Side-chain chemistry at the interface of a minibinder with NapD

The site considered here, on the chaperone NapD from Parasutterella, mixes nonpolar and charged side chains across strands, helices and loops. A binder must cover the greasy parts without stranding polar groups away from water, and the candidate is a helical minibinder of 87 residues. All structures and binding effects below are model predictions, not experimental findings.

Target sequence: MNYSALVVSSAPGRFPEMLKAIESLSNVEIHHKDEKTCRCIVIIEGEDIGVEMDKFKEISALDEVVDASLVAHNFEESAEITPIQDLTRLN

Starting binder sequence: SPIPYSQMSRKRRFVVIMAEIVLDIYKLLDEGKLRKDIYEKYSKELFGNLRIAQNVMKHSTDKDALDAAEEIAETIAKTIKELLQPN

Here is the predicted structure of the unmutated complex.
Amino acid sequence: MNYSALVVSSAPGRFPEMLKAIESLSNVEIHHKDEKTCRCIVIIEGEDIGVEMDKFKEISALDEVVDASLVAHNFEESAEITPIQDLTRLN
Amino acid sequence: SPIPYSQMSRKRRFVVIMAEIVLDIYKLLDEGKLRKDIYEKYSKELFGNLRIAQNVMKHSTDKDALDAAEEIAETIAKTIKELLQPN
Repeated sequence: MNYSALVVSSAPGRFPEMLKAIESLSNVEIHHKDEKTCRCIVIIEGEDIGVEMDKFKEISALDEVVDASLVAHNFEESAEITPIQDLTRLN
Repeated sequence: SPIPYSQMSRKRRFVVIMAEIVLDIYKLLDEGKLRKDIYEKYSKELFGNLRIAQNVMKHSTDKDALDAAEEIAETIAKTIKELLQPN
């Protein structure tokens, strides 16, 4: 069993709706909620990278979601995906 | 409600720690509290060490190496809390 972690954001005023929409999805858990910034950490559980990437796309496509960033994962077959390096763009 | 940290597998704990670091940085940035000079100076080292720890967590079965990698990730999370925000 492997895991992917997302940081997911909503527009202000849509955060409870976003949480409810995410909670209705299979194979995901909300780990941490930050109501002040309208962000949460979503953990995706799966046996294969394709299933987890489909779930990531599903979350990103929710109307309540403004942004979803894939931060980390346990899969070896996706060595070229490096979520942490995207943080350098915050400068 | 998320499962307790101590009940998570090591694989799960690691991705959780990584995401918490990113969330903390976003919070500091949104609040205008991120010490951008310190972040720019140290971010390559911090994320380089996280990448090394991530590789250990992916490839090792050695308990001491796995414990050290997790400790590195926790230390970096603590560093974010202490160094990247104003005093």

Initially, the binder's first helix lays V15, A19, V22 and L23 across the target's strands, while binder E20 hydrogen-bonds to target H31. Each mutant is compared with the reference, the best design up to that point, and substituted positions always belong to the binder.

Following D to N at position 24 and S to L at position 43, the complex is predicted to be much more stable. Neither position steadily touches the target, before or after. The binder settles differently, however: its N49 hydrogen-bonds to the backbone of target V71, and its I52 and V56 meet target F75, while contacts with target V7, I84 and L87 are shed. The effect is presumably indirect and cannot be assigned to either substitution. This mutant becomes the reference.

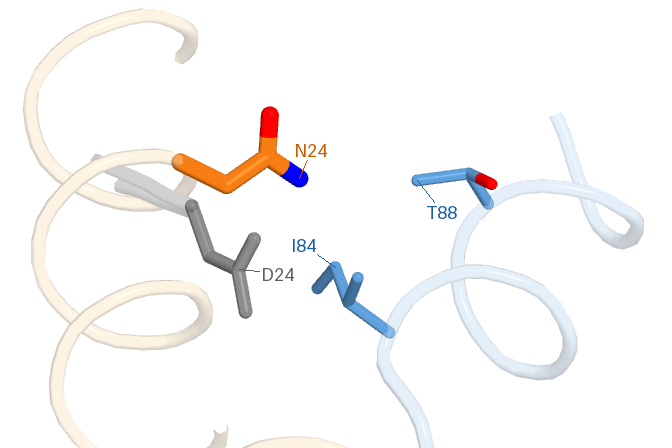
D to N at position 24 near target I84 and T88, with the old binder laid onto the new pose; the old side chain is gray, the new one orange and target residues blue. These views use one predicted model apiece and draw its polar contacts as dashes; some don't hold up in repeat predictions, and the text doesn't count them.

Predicted affinity for the mutant with M to R at position 18 and E to D at position 20 falls sharply. Arginine still lies against target A72, and the shorter aspartate keeps the hydrogen bond to target H31 but no longer rests against its ring. The pose moves, and binder K11 loses its hydrogen bond to target N2. A charge beside nonpolar A72 may be costly, though its effect is not isolated.

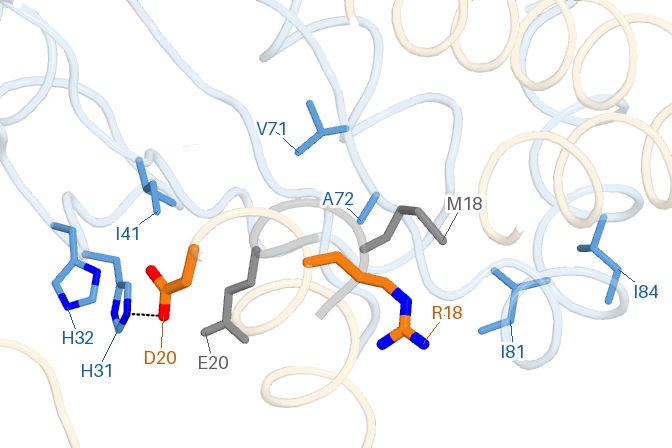
M to R at position 18 and E to D at position 20, with target H31, H32, I41, V71, A72, I81 and I84.

Binding after I to R at position 17 and I to S at position 72 is, as a tentative prediction, reduced. Position 17, in the first helix, is marginal with either residue. In the third helix, I72 spans target L70, V71, A72, H73 and F75, whereas serine offers only a hydrogen bond to the V71 backbone. This seems a poor exchange for broad nonpolar cover.

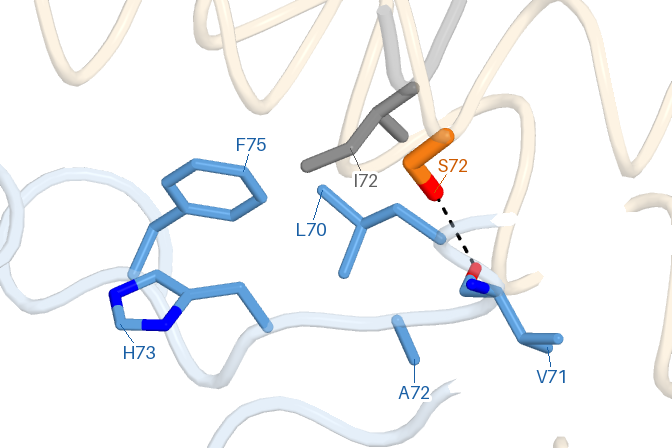
I to S at position 72, with target L70, V71, A72, H73 and F75.

For Y to E at position 5 and E to D at position 45, the computed outcome is a large loss. Neither position holds a steady target contact in either form, so direct interactions do not explain it. The pose shifts, taking binder I52 off target F75; aspartate's low helix propensity may contribute.

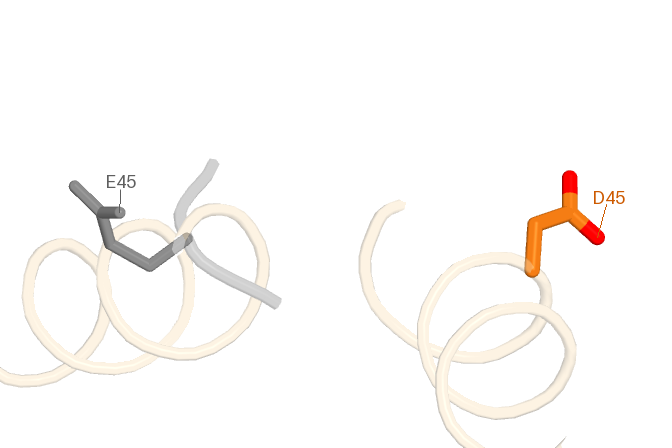
E to D at position 45, with the old binder laid onto the new pose and no target residue close enough to draw.

Were the binder to take on V to W at position 22 and T to G at position 75, the expected result would be weaker binding. Tryptophan keeps target V71 but trades V7 for P83 and L87. Glycine gives up threonine's contacts with target L70 and V71, including a hydrogen bond to the L70 backbone, and the displaced binder also loses the N49 hydrogen bond. Crowding at 22 and a gap at 75 are both plausible causes.

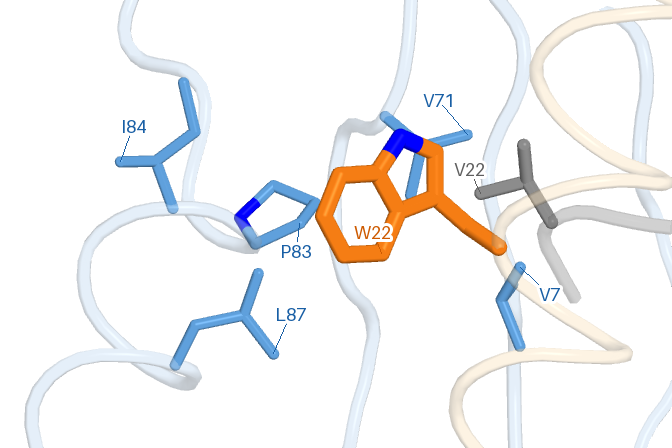
V to W at position 22, with target V7, V71, P83, I84 and L87 and the old binder laid onto the new pose.

In the mutant with S to N at position 1 and Y to L at position 26, modelled recognition of the target is far poorer. Position 1 remains free, and leucine still meets target R39, while contacts with target I49, V71 and F75 lapse elsewhere. An aromatic ring can stack with an arginine's charged group as leucine cannot, which may account for part of the loss.

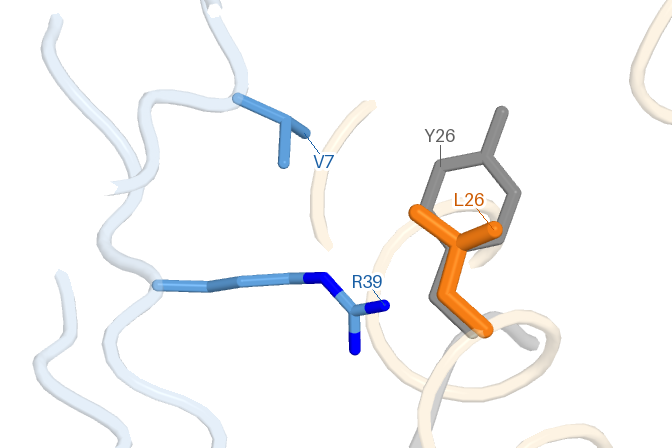
Y to L at position 26, with target V7 and R39.

Following K to M at position 41 and I to N at position 52, the predicted complex is much less stable. Both second-helix positions disengage as the pose changes: K41 leaves target L87 and L90, and I52 leaves F75. Polar asparagine probably substitutes poorly for isoleucine, whether against the target or within the binder's own core.

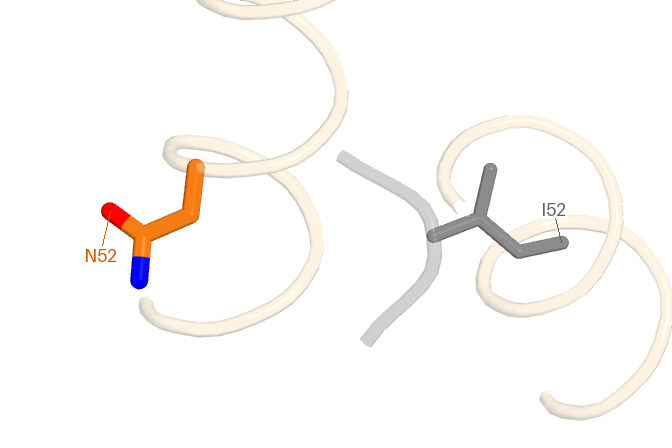
I to N at position 52, with the old binder laid onto the new pose and no target residue near enough to show.

Predicted affinity with D to S at position 30 and A to E at position 65 goes up. Serine gives up a salt bridge to target R39 and only grazes T37, and glutamate, like alanine, just brushes target I49 and F75. Binder T75 gains target S69, while binder I52 parts from target F75. These contacts do not readily explain the gain, but the salt bridge is evidently dispensable here. This mutant becomes the reference.

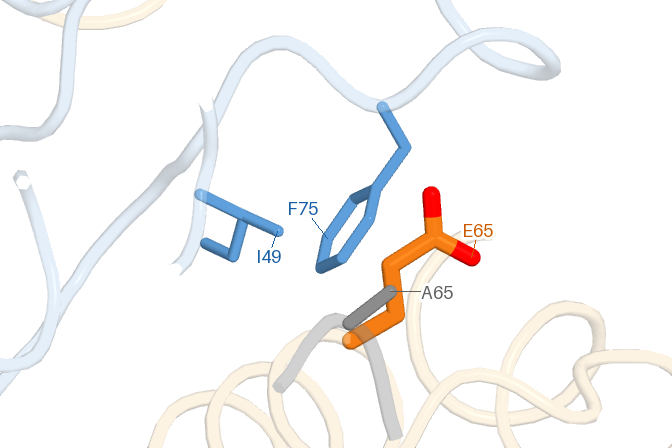
A to E at position 65, with target I49 and F75.

Binding after D to H at position 64 and I to V at position 72 is provisionally predicted to be unchanged. Histidine lies against target I49 and G50 as aspartate does. Valine loses target H73 but retains the rest of isoleucine's patch, which suggests that nonpolar character matters more than full length.

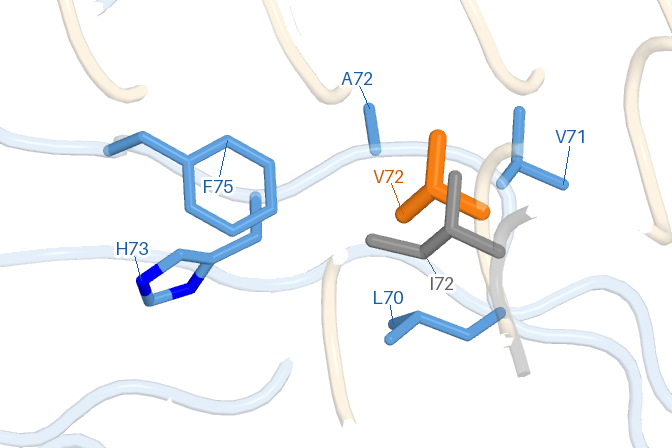
I to V at position 72, with target L70, V71, A72, H73 and F75.

For E to Q at position 71 with I to V at position 72, the modelled outcome is a wash. Glutamine keeps glutamate's contacts with target F56 and L70, so these probably depend on the carbon stem the two share. A salt bridge from binder D67 to target K57 appears without net benefit.

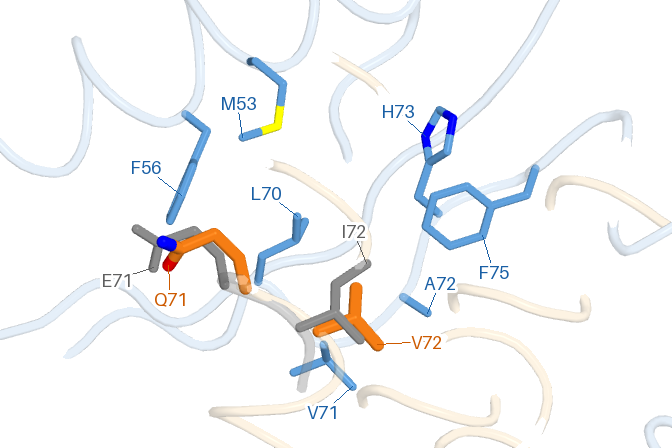
E to Q at position 71 and I to V at position 72, with target M53, F56, L70, V71, A72, H73 and F75.

Were the binder to carry F to Y at position 14 and I to V at position 72, little change in binding would be expected. Phenylalanine only skims target A72, H73 and N74, whereas tyrosine reaches A79, E80 and I81; valine behaves as before. Binder K11 and R13 form salt bridges with target E77 and E80, perhaps too exposed to water to add much.

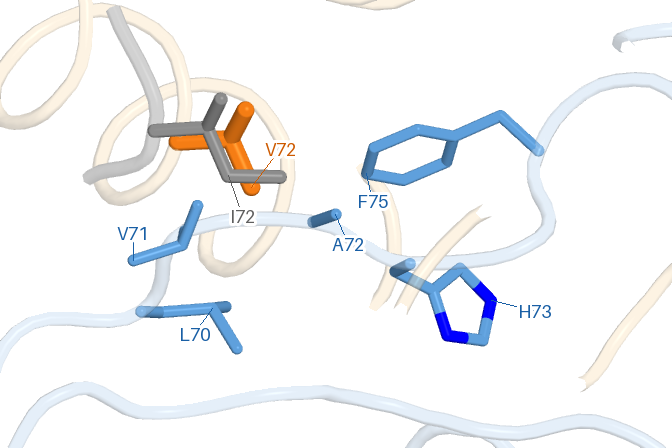
I to V at position 72, shown with target L70, V71, A72, H73 and F75.

With F to Y at position 14 and D to H at position 64, computed recognition about equals that of the reference. Tyrosine again reaches target A79 and I81, and histidine preserves the contacts with I49 and G50, where a negative charge appears unnecessary.

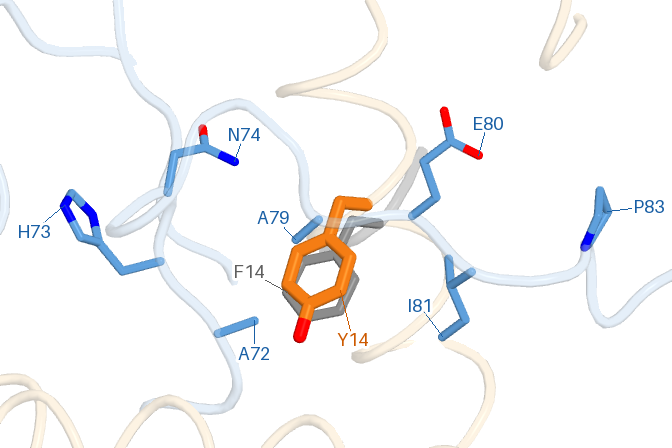
F to Y at position 14, with target A72, H73, N74, A79, E80, I81 and P83.

Following F to Y at position 14 and E to Q at position 71, the modelled complex is about equally stable. Tyrosine meets target E80 and I81, and glutamine stays on F56 and L70. Binder V15 loses target S4 in each Y14 pairing, so the tyrosine's added contacts may simply be offset.

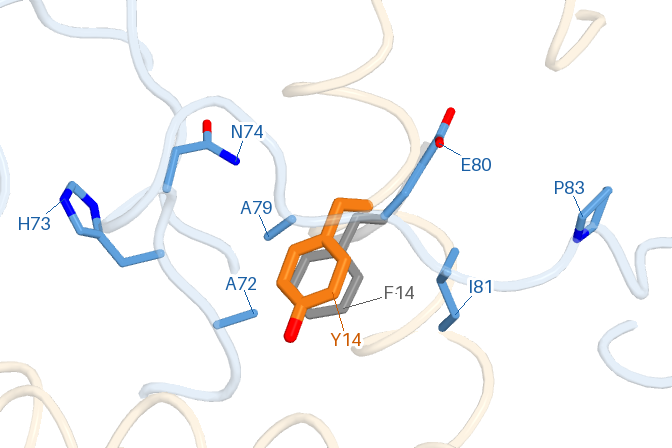
F to Y at position 14, shown among target A72, H73, N74, A79, E80, I81 and P83.

Predicted affinity with R to I at position 10 and E to Q at position 20 stays about the same. Isoleucine drops arginine's faint contact with target A79 and I81. Glutamine keeps target I41 but loses H31 altogether, hydrogen bond included. That tolerance makes lost H31 contact an unlikely sole cause of the earlier R18 and D20 result.

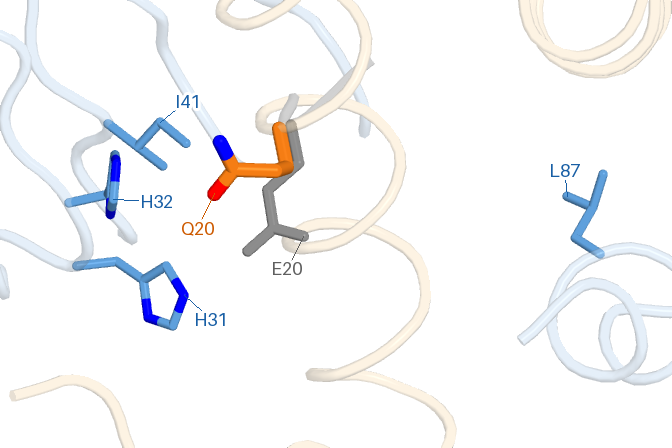
E to Q at position 20, with target H31, H32, I41 and L87.

Binding after V to F at position 22 and Y to K at position 42 is tentatively predicted to be greatly reduced. Position 42 has no steady target contact either way. Phenylalanine, like tryptophan, exchanges target V7 for P83, and the pose again shifts and breaks the hydrogen bond from binder N49. The repetition suggests that a ring is too bulky here, although neither mutant isolates it.

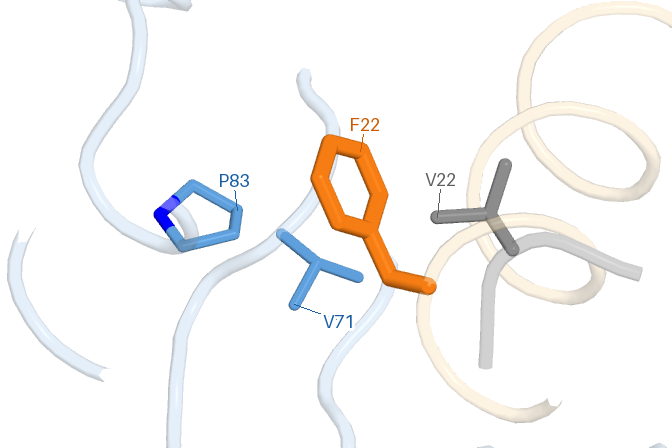
V to F at position 22, with target V71 and P83 and the old binder laid onto the new pose.

For D to H at position 64 and D to E at position 67, the predicted outcome is neither gain nor loss. Histidine keeps target I49 and G50. The longer glutamate firms up a slight contact with target M53 and pairs with K57, another salt bridge that brings no evident advantage.

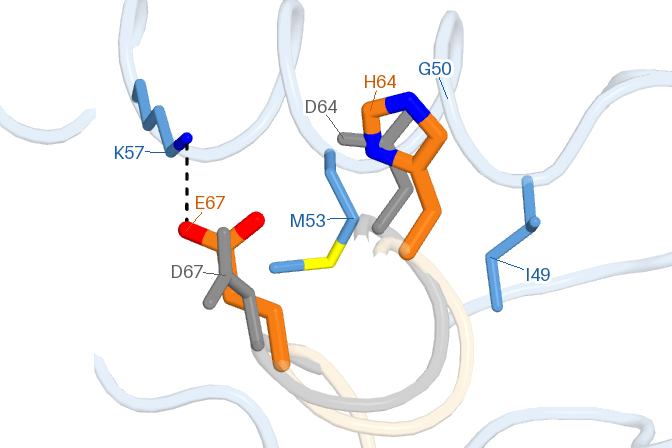
D to H at position 64 and D to E at position 67, with target I49, G50, M53 and K57.

Were the binder to adopt E to Q at position 71 and K to R at position 81, predicted binding would hardly change. Glutamine once more rests against target F56 and L70, and position 81 keeps its charge and stays clear of the target.

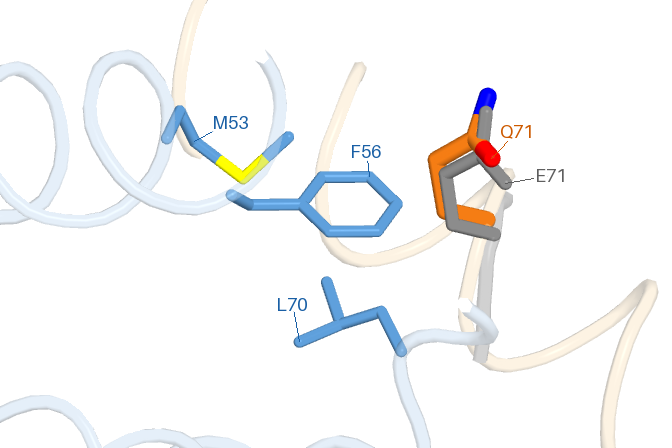
E to Q at position 71, with target M53, F56 and L70.

In the mutant with E to Y at position 20 and A to Q at position 68, predicted recognition is much poorer than in the reference. Tyrosine retains contact with target H31 and I41, and its hydrogen bond moves from H31 to H32. Alanine nestles against target I49, M53 and F75, all of which glutamine loses, and in the altered pose binder K11 leaves target N74. The larger glutamine probably does not fit, though the tyrosine may share responsibility.

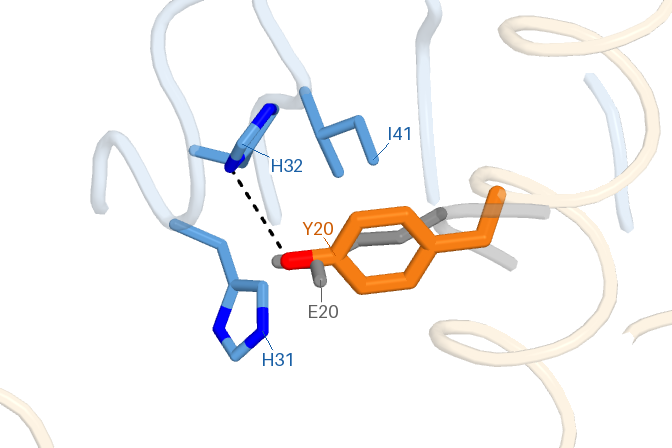
E to Y at position 20, with target H31, H32 and I41 and the old binder laid onto the new pose.

The best design overall carries N24, S30, L43 and E65. It is predicted to bind far better than the starting binder, with a confidently modelled interface, although none of these residues makes a firm target contact.

Final binder sequence: SPIPYSQMSRKRRFVVIMAEIVLNIYKLLSEGKLRKDIYEKYLKELFGNLRIAQNVMKHSTDKDELDAAEEIAETIAKTIKELLQPN

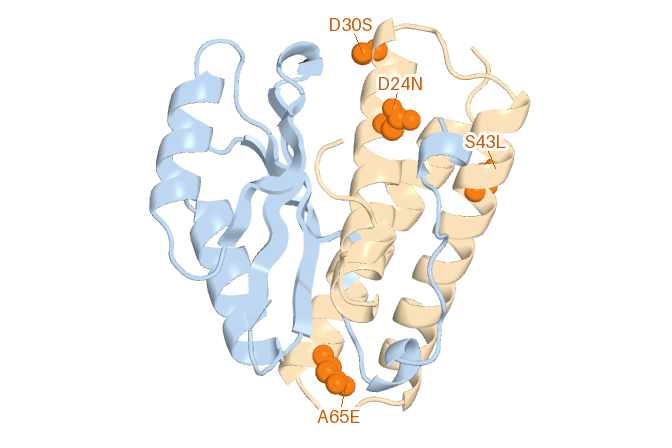
The whole final complex, with the target pale blue, the binder pale orange and side chains that differ from the start as orange spheres.

The predictions favor a binder that covers the target's strands with modest nonpolar side chains at positions 15, 16, 18, 19, 22 and 23, keeping valine at 22 and tyrosine at 26 beside target R39. On the other helices they favor N49 and T75, which hydrogen-bond to the backbone of target V71 and L70, a nonpolar residue at 52, a small one at 68, and isoleucine or valine at 72. Positions 64 and 71 tolerate losing their negative charge, and extra salt bridges bring no computed gain. Since substitutions come in pairs, the cautions are inferences: avoid rings at 22, a charge at 18, glycine at 75 and polar replacements at 52, 68 or 72, and do not assume that a position away from the target is free to change.